# Substitutions in a minibinder against a Nitrospirota SAF domain-containing protein

The binder covers a largely nonpolar surface near the C-terminal end of the target, a SAF domain-containing protein from Nitrospirota. Helical glycines form a shallow patch, a ridge of leucines follows, and the site ends in a hydrophobic tail with an acidic tip. All structures and binding outcomes here are computed predictions, and none comes from an assay.

Target sequence: MRVPWYGLSLVASLGFAASVTLAQQDPALVFAVVTKISKDHKQVTAQVLDGTAVSEATLIPSDAILDNPIWKKLEICHSLKLEAWKQPEGYRIASVRGLDAGMLPMPLQGLAGDCLLRKALEVAPLVD

Starting minibinder, 71 residues: DKPFNYVSRIARKVIKLLKKEGFSGKNLKIFIRKTYNLFKEYYTDILRERFGKSDKQIKEFWEQLKKDYVN

Here is the predicted structure of the unmutated complex.
């Protein structure tokens, strides 16, 4: 008859562990300029503005994001407005929207414009 | 004329792309000038060495392109 209290100790321990994981409920607003895309669109590299600094990072789609039309149609130099969680390996994407590059925050507008210009030179005809 | 016409066409496509992407006002002017400078750096030697254009022809081309799009 002394065994019933054993289960109450385990519940308290699980409650504490669950509280630690709640830190990831609210995704952050981040902006990005796409610089690399894998063939299967599962590995996307971008210049990311999260707060005040721009850094290169990986964008990590869920299965739902992989099915999103904006994600399926991603191209190098595309500008994105994201809701995402920062992870050690990159940003896990909660939502994705396209932007015009001129609507990006100023730290990224320069990078987007330079990306678009270099992309245009790559497809410029060889005189010839 | 064909090499100069190609360079002009690509410059117009880039400027049109910048406008489509929502660049306007001062930022559009900055990127149009960047486009001009980069094209001048990239294409000048090609025009001279591969297509035999004179320094005078190349100078006049860049001056006209600048008048058309940068100023």

On the binder's first helix, I10 meets target A124 and P125, while L17 and E21 reach target L116. F23, in the connecting loop, rests on target A101. The second helix lays F31 over target G110 and G113, and T35, L38, F39 and Y43 along the ridge formed by target L117 and L121. Each mutant is compared with the parent, the best design so far.

## F23T and F39Y

Together, F23T and F39Y are expected to reduce affinity sharply. The original phenylalanines touch target A101 and L121, respectively. The mutant cannot be placed reliably on the target, so neither the smaller loop residue nor the added hydroxyl can be singled out.

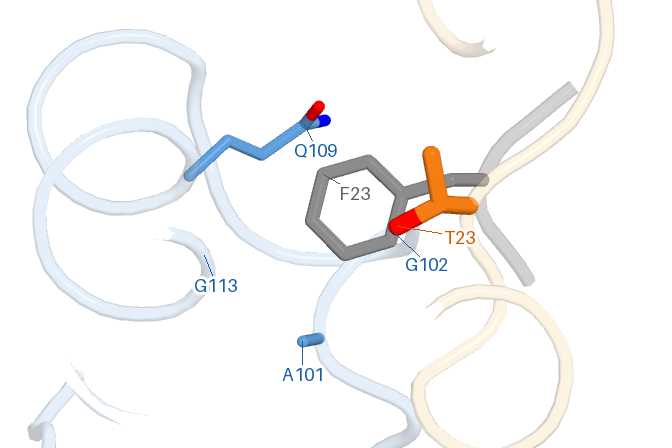
F23T laid onto the parent's pose near target A101, G102, Q109 and G113, with the old side chain gray, the new one orange and target residues blue. Throughout, dashed lines are the polar contacts of just the one model drawn; the text counts only contacts that most of the models share.

## F31K

F31K is expected to be a much weaker binder. A ring lying across target G110, G113 and D114 becomes a flexible cation, and no dependable binding mode emerges. Repulsion from the binder's own K34, a helical turn away, is one possible cause.

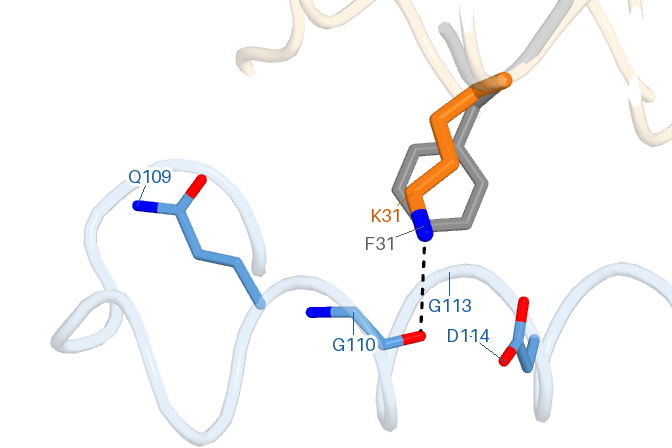
F31K beside target Q109, G110, G113 and D114.

## Y6Q

Y6Q is expected to enhance affinity, and becomes the parent. The first-helix tyrosine only grazes target P125 and V127, whereas glutamine fits against L126 and V127 and hydrogen-bonds to the V127 backbone. Binder K2 and V7 also gain contacts with target D128 and L126, respectively, suggesting that the slimmer amide lets the tail settle closer.

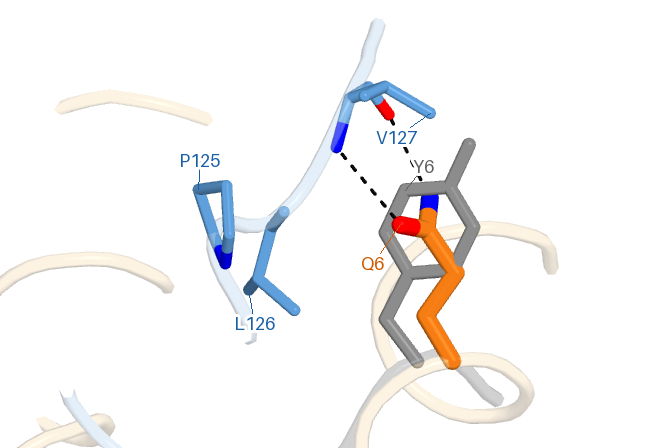
Y6Q with target P125, L126 and V127.

## F23H

A large loss of affinity is predicted for F23H. Phenylalanine covers target A101 and G102, while the histidine mutant has no reliable placement. A smaller, more polar ring probably suits this shallow patch poorly.

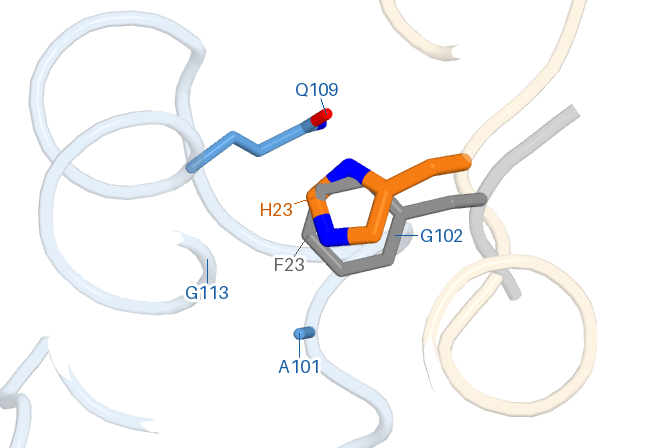
F23H near target A101, G102, Q109 and G113.

## T35L and F39M

T35L with F39M is expected to enhance affinity greatly, and both are carried forward. Threonine reaches only target L117, but leucine spans L117 and L121, and methionine keeps the L121 contact. Binder V14 gains target A120 and F23 gains target G113, while Y43 leaves target L121. A closer nonpolar fit along the ridge is plausible, though the credit belongs to the pair.

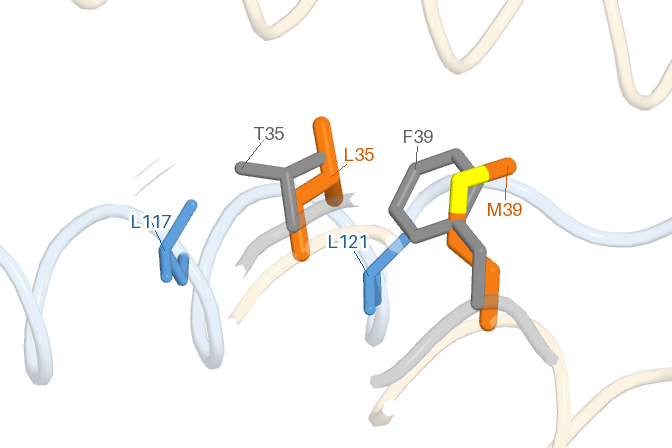
T35L and F39M with target L117 and L121.

## N27Q

N27Q is expected to leave affinity about unchanged, so the parent stays. Either amide, early in the second helix, hydrogen-bonds to target Q109, and the extra methylene appears to add little.

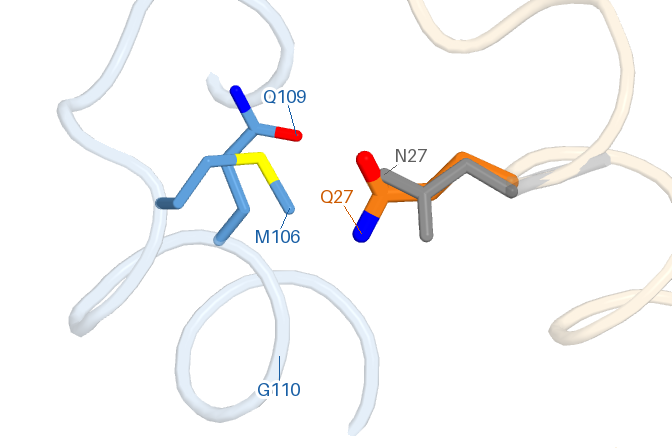
N27Q beside target M106, Q109 and G110.

## V7M, E21L and F51L

The V7M, E21L and F51L mutant is predicted to bind about as well as the parent, and is not kept. L21 removes a negative charge beside target D100. However, M7 loses target L126, and L51 only brushes the tail that phenylalanine covered. Gains and losses may cancel.

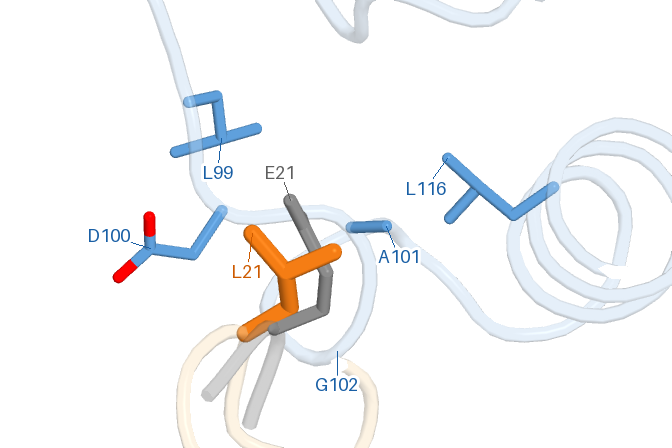
E21L among target L99, D100, A101, G102 and L116.

## L38W and R50Y

Combining L38W and R50Y is expected to give a far weaker binder. Tryptophan keeps target L117 and L121 and spreads onto D114 and R118. Tyrosine gives up arginine's salt bridge to target D128 and hydrogen bond to the L126 backbone. Crowding at the ridge, a looser tail or both could be responsible.

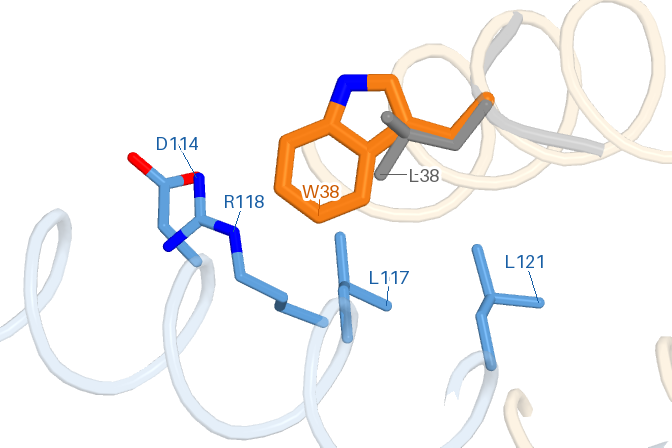
L38W with target D114, L117, R118 and L121.

## F31L, L47V and R50K

Little change in affinity is expected from F31L, L47V and R50K, and the parent stands. L31 keeps target G113 but loses G110, and position 47 stays marginal to target L126. K50 makes no lasting contact, suggesting that arginine's bonds to the tail are dispensable in this combination.

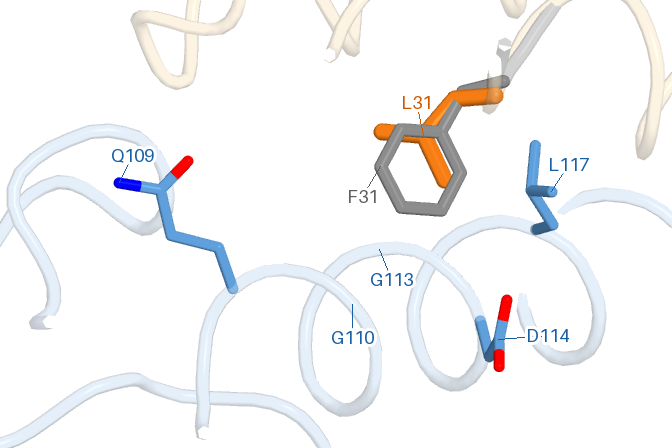
F31L near target Q109, G110, G113, D114 and L117.

## E21D, L47V and R50E

E21D, L47V and R50E together are expected to reduce affinity. The shorter D21 retains its backbone hydrogen bonds and its charge near target D100, but loses packing against A101 and L116. V47 changes little. E50 disengages from the tail, possibly repelled by target D128.

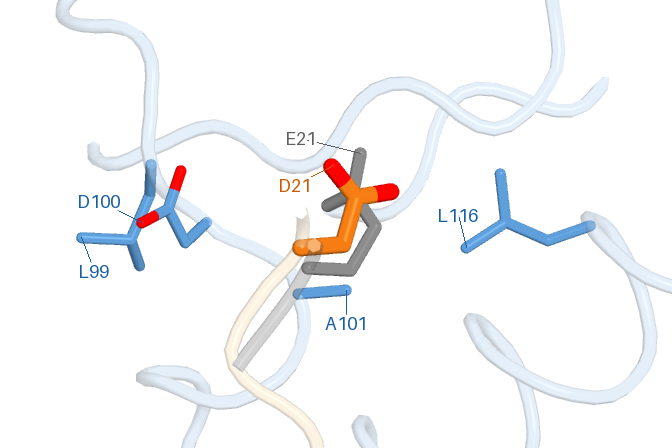
E21D with target L99, D100, A101 and L116.

## F31S and Y43K

The mutant carrying F31S and Y43K is expected to be a weaker binder. Serine leaves target G110 and G113, while K43 preserves tyrosine's hydrogen bond to the target A124 backbone and its contact with L126. Uncovering the glycines may be the cost, although neither substitution is isolated.

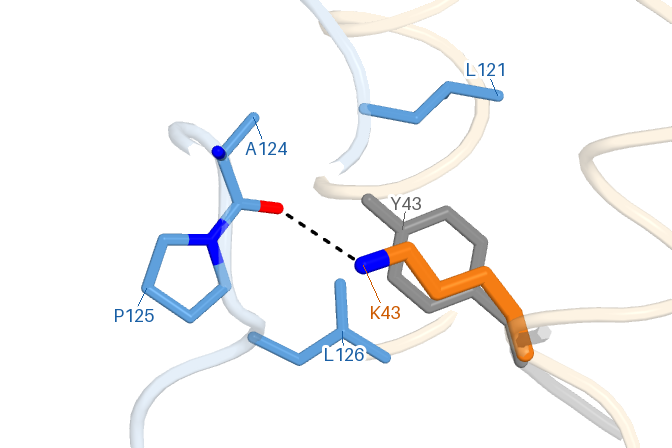
Y43K beside target L121, A124, P125 and L126.

## F23W and F51L

Affinity is expected to fall steeply with F23W and F51L. Tryptophan adds target L116 and a hydrogen bond to Q109, while L51 trades target V127 for D128. Elsewhere, binder Q6 loses target L126, V14 loses target A120, and K2 loses its hydrogen bond to target D128. The larger ring may gain local contacts by unseating the first helix.

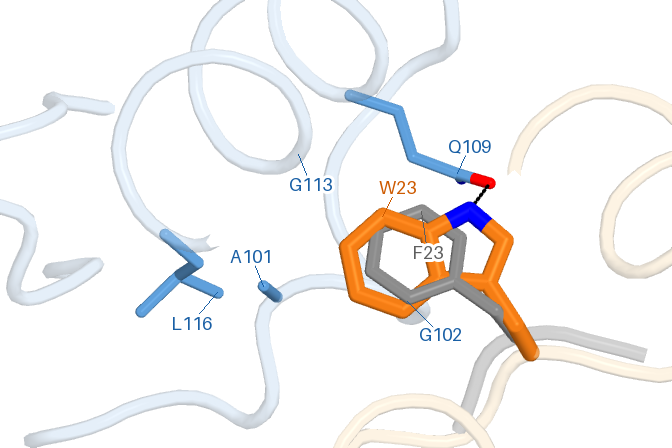
F23W among target A101, G102, Q109, G113 and L116.

## L18Y, I46Y and F51L

L18Y, I46Y and F51L are expected to yield a much weaker binder. Y18 exchanges leucine's packing on target L117 for contact and a hydrogen bond with the G113 backbone. Y46 bonds to the target L126 backbone, while L51 loses target V127. Binder K2, V14 and F23 also shed contacts, so the new bonds apparently fail to offset disturbed packing.

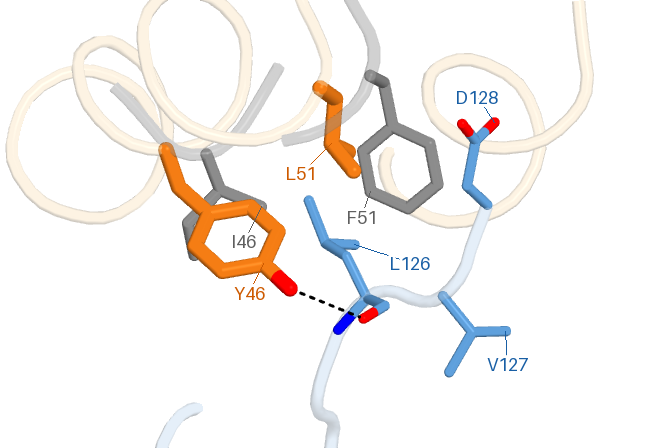
F51L and I46Y with target L126, V127 and D128.

## E21K and F31M

With E21K and F31M, predicted affinity holds roughly level and the parent is retained. Lysine removes the like-charge pairing with target D100 while keeping the backbone bonds to A101 and G102 and the L116 contact. Methionine still covers target G113, though binder L38 loses target L121. Charge reversal brings no evident net benefit here.

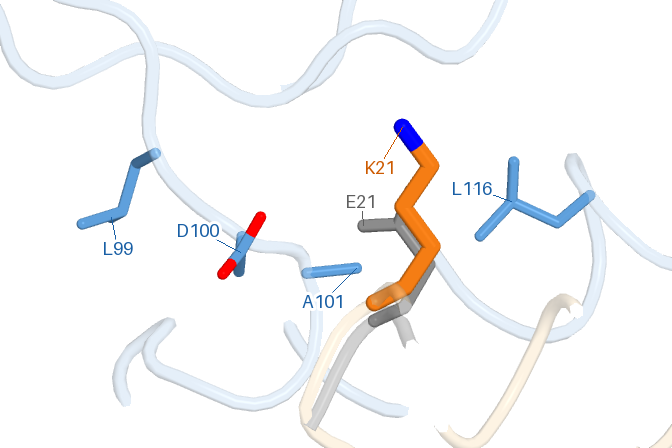
E21K near target L99, D100, A101 and L116.

## K2Y and L38F

K2Y plus L38F is expected to reduce affinity greatly. Near the binder's N-terminus, Y2 stays against target V127 and D128 but loses the hydrogen bond to the D128 backbone. F38 touches the same target leucines as L38. These contacts hardly explain so large a drop, though an aromatic at 38 may fit the ridge poorly.

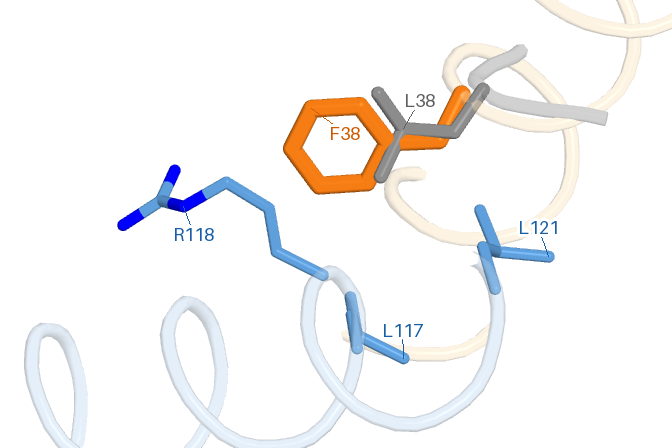
L38F with target L117, R118 and L121.

## F31Y

Weaker binding is expected from F31Y. Tyrosine keeps target G113 but slips off G110, perhaps because its hydroxyl is hard to accommodate at the tip of a rigid ring.

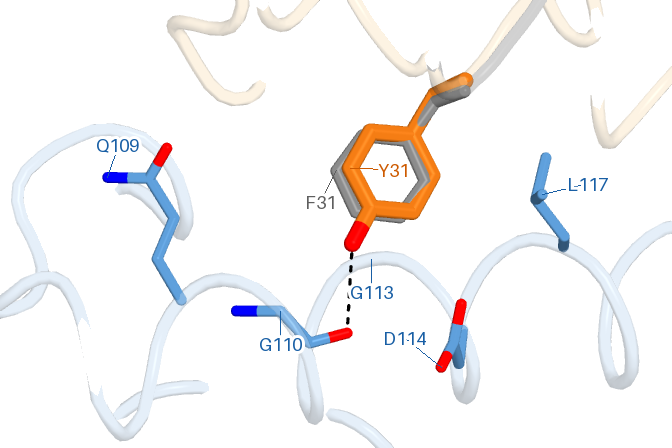
F31Y beside target Q109, G110, G113, D114 and L117.

## F23S and F51M

F23S with F51M is expected to be a far weaker binder. In the parent, F23 covers target A101, G102 and G113, and F51 covers target L126 and V127. The mutant's contacts are too uncertain to read, but the result agrees with the other losses on replacing F23.

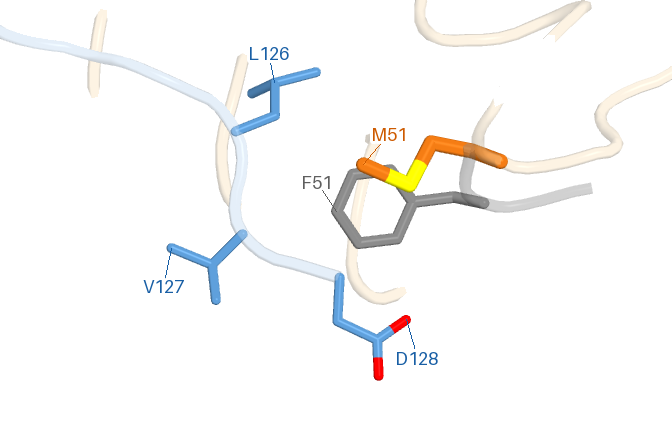
F51M near target L126, V127 and D128.

## K2R, F31E and Y42K

K2R, F31E and Y42K are expected to enhance affinity, and this mutant becomes the parent. Where Y42 only skims the target, K42 lies against target L121 and hydrogen-bonds to its backbone. E31 retains target G113 despite the like charge of nearby D114, and binder K34 gains target L117 and a bond to the G110 backbone. R2 lets go of the tail. The gains at K42 and K34 may outweigh these costs, but no substitution can be credited alone.

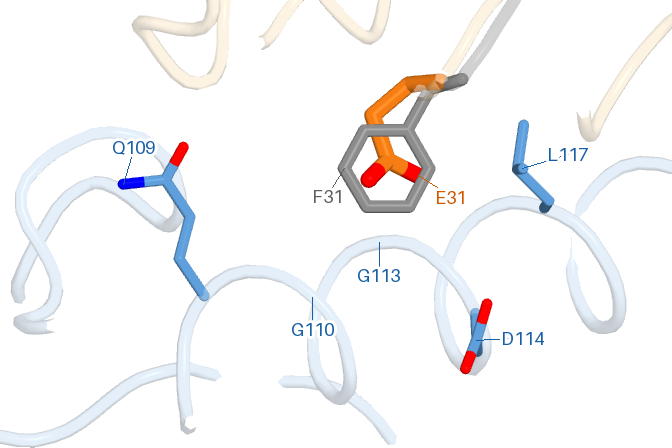
F31E with target Q109, G110, G113, D114 and L117.

## E21L and F23Q

A large reduction in affinity is expected for E21L with F23Q, leaving the parent in place. L21 keeps target L116 but loses the backbone bond to G102. Q23 bonds to the target Q109 backbone, yet its packing shrinks to A101, and binder K34 loses target G110 and L117. Since E21L was tolerated in an earlier combination, the missing ring is the likelier cause.

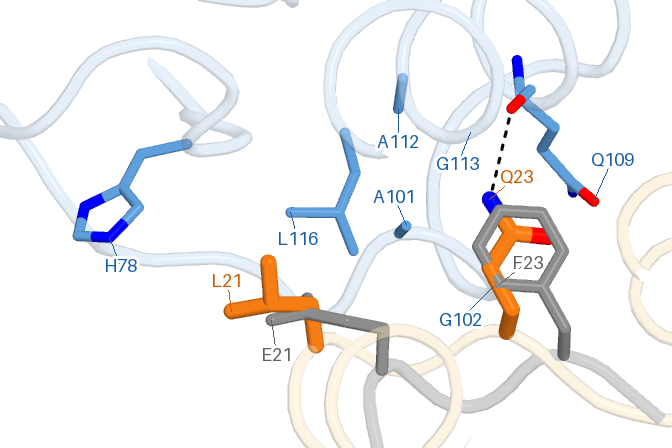
E21L and F23Q among target H78, A101, G102, Q109, A112, G113 and L116.

## What the target wants from a binder

The best design carries K2R, Y6Q, F31E, T35L, F39M and Y42K, and is expected to be a much stronger binder than the start.

Final sequence: DRPFNQVSRIARKVIKLLKKEGFSGKNLKIEIRKLYNLMKEKYTDILRERFGKSDKQIKEFWEQLKKDYVN

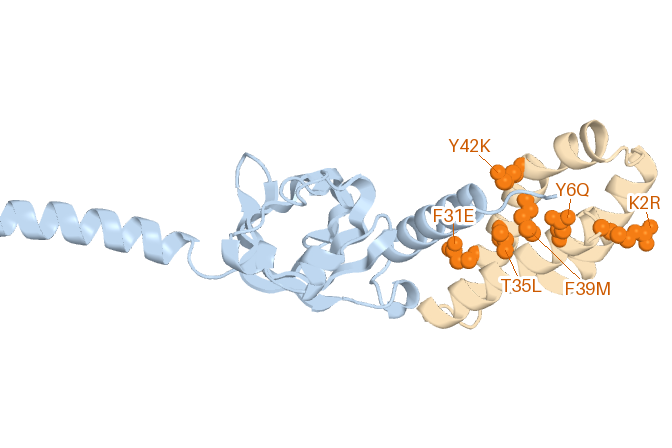
The final complex, with the target pale blue, the binder pale orange and side chains that differ from the start as orange spheres.

The predictions favor phenylalanine at binder position 23, over target A101 and G102; every mutant replacing it fares far worse. Along target L117 and L121, they favor nonaromatic, hydrophobic side chains at binder positions 18, 35, 38 and 39, with K42 reaching the target backbone. At the tail, binder Q6 supplies both packing and a hydrogen bond, supported by Y43, R50 and F51.

Binder position 31 is more permissive: leucine, methionine and glutamate all retain target G113 and are tolerated in combinations, whereas lysine, tyrosine and serine accompany predicted losses. Position 21 appears to accept either charge on a side chain long enough to reach target L116. The predictions argue against aromatics at 18 or 38 and an acid at 50, although each was tried only alongside other substitutions.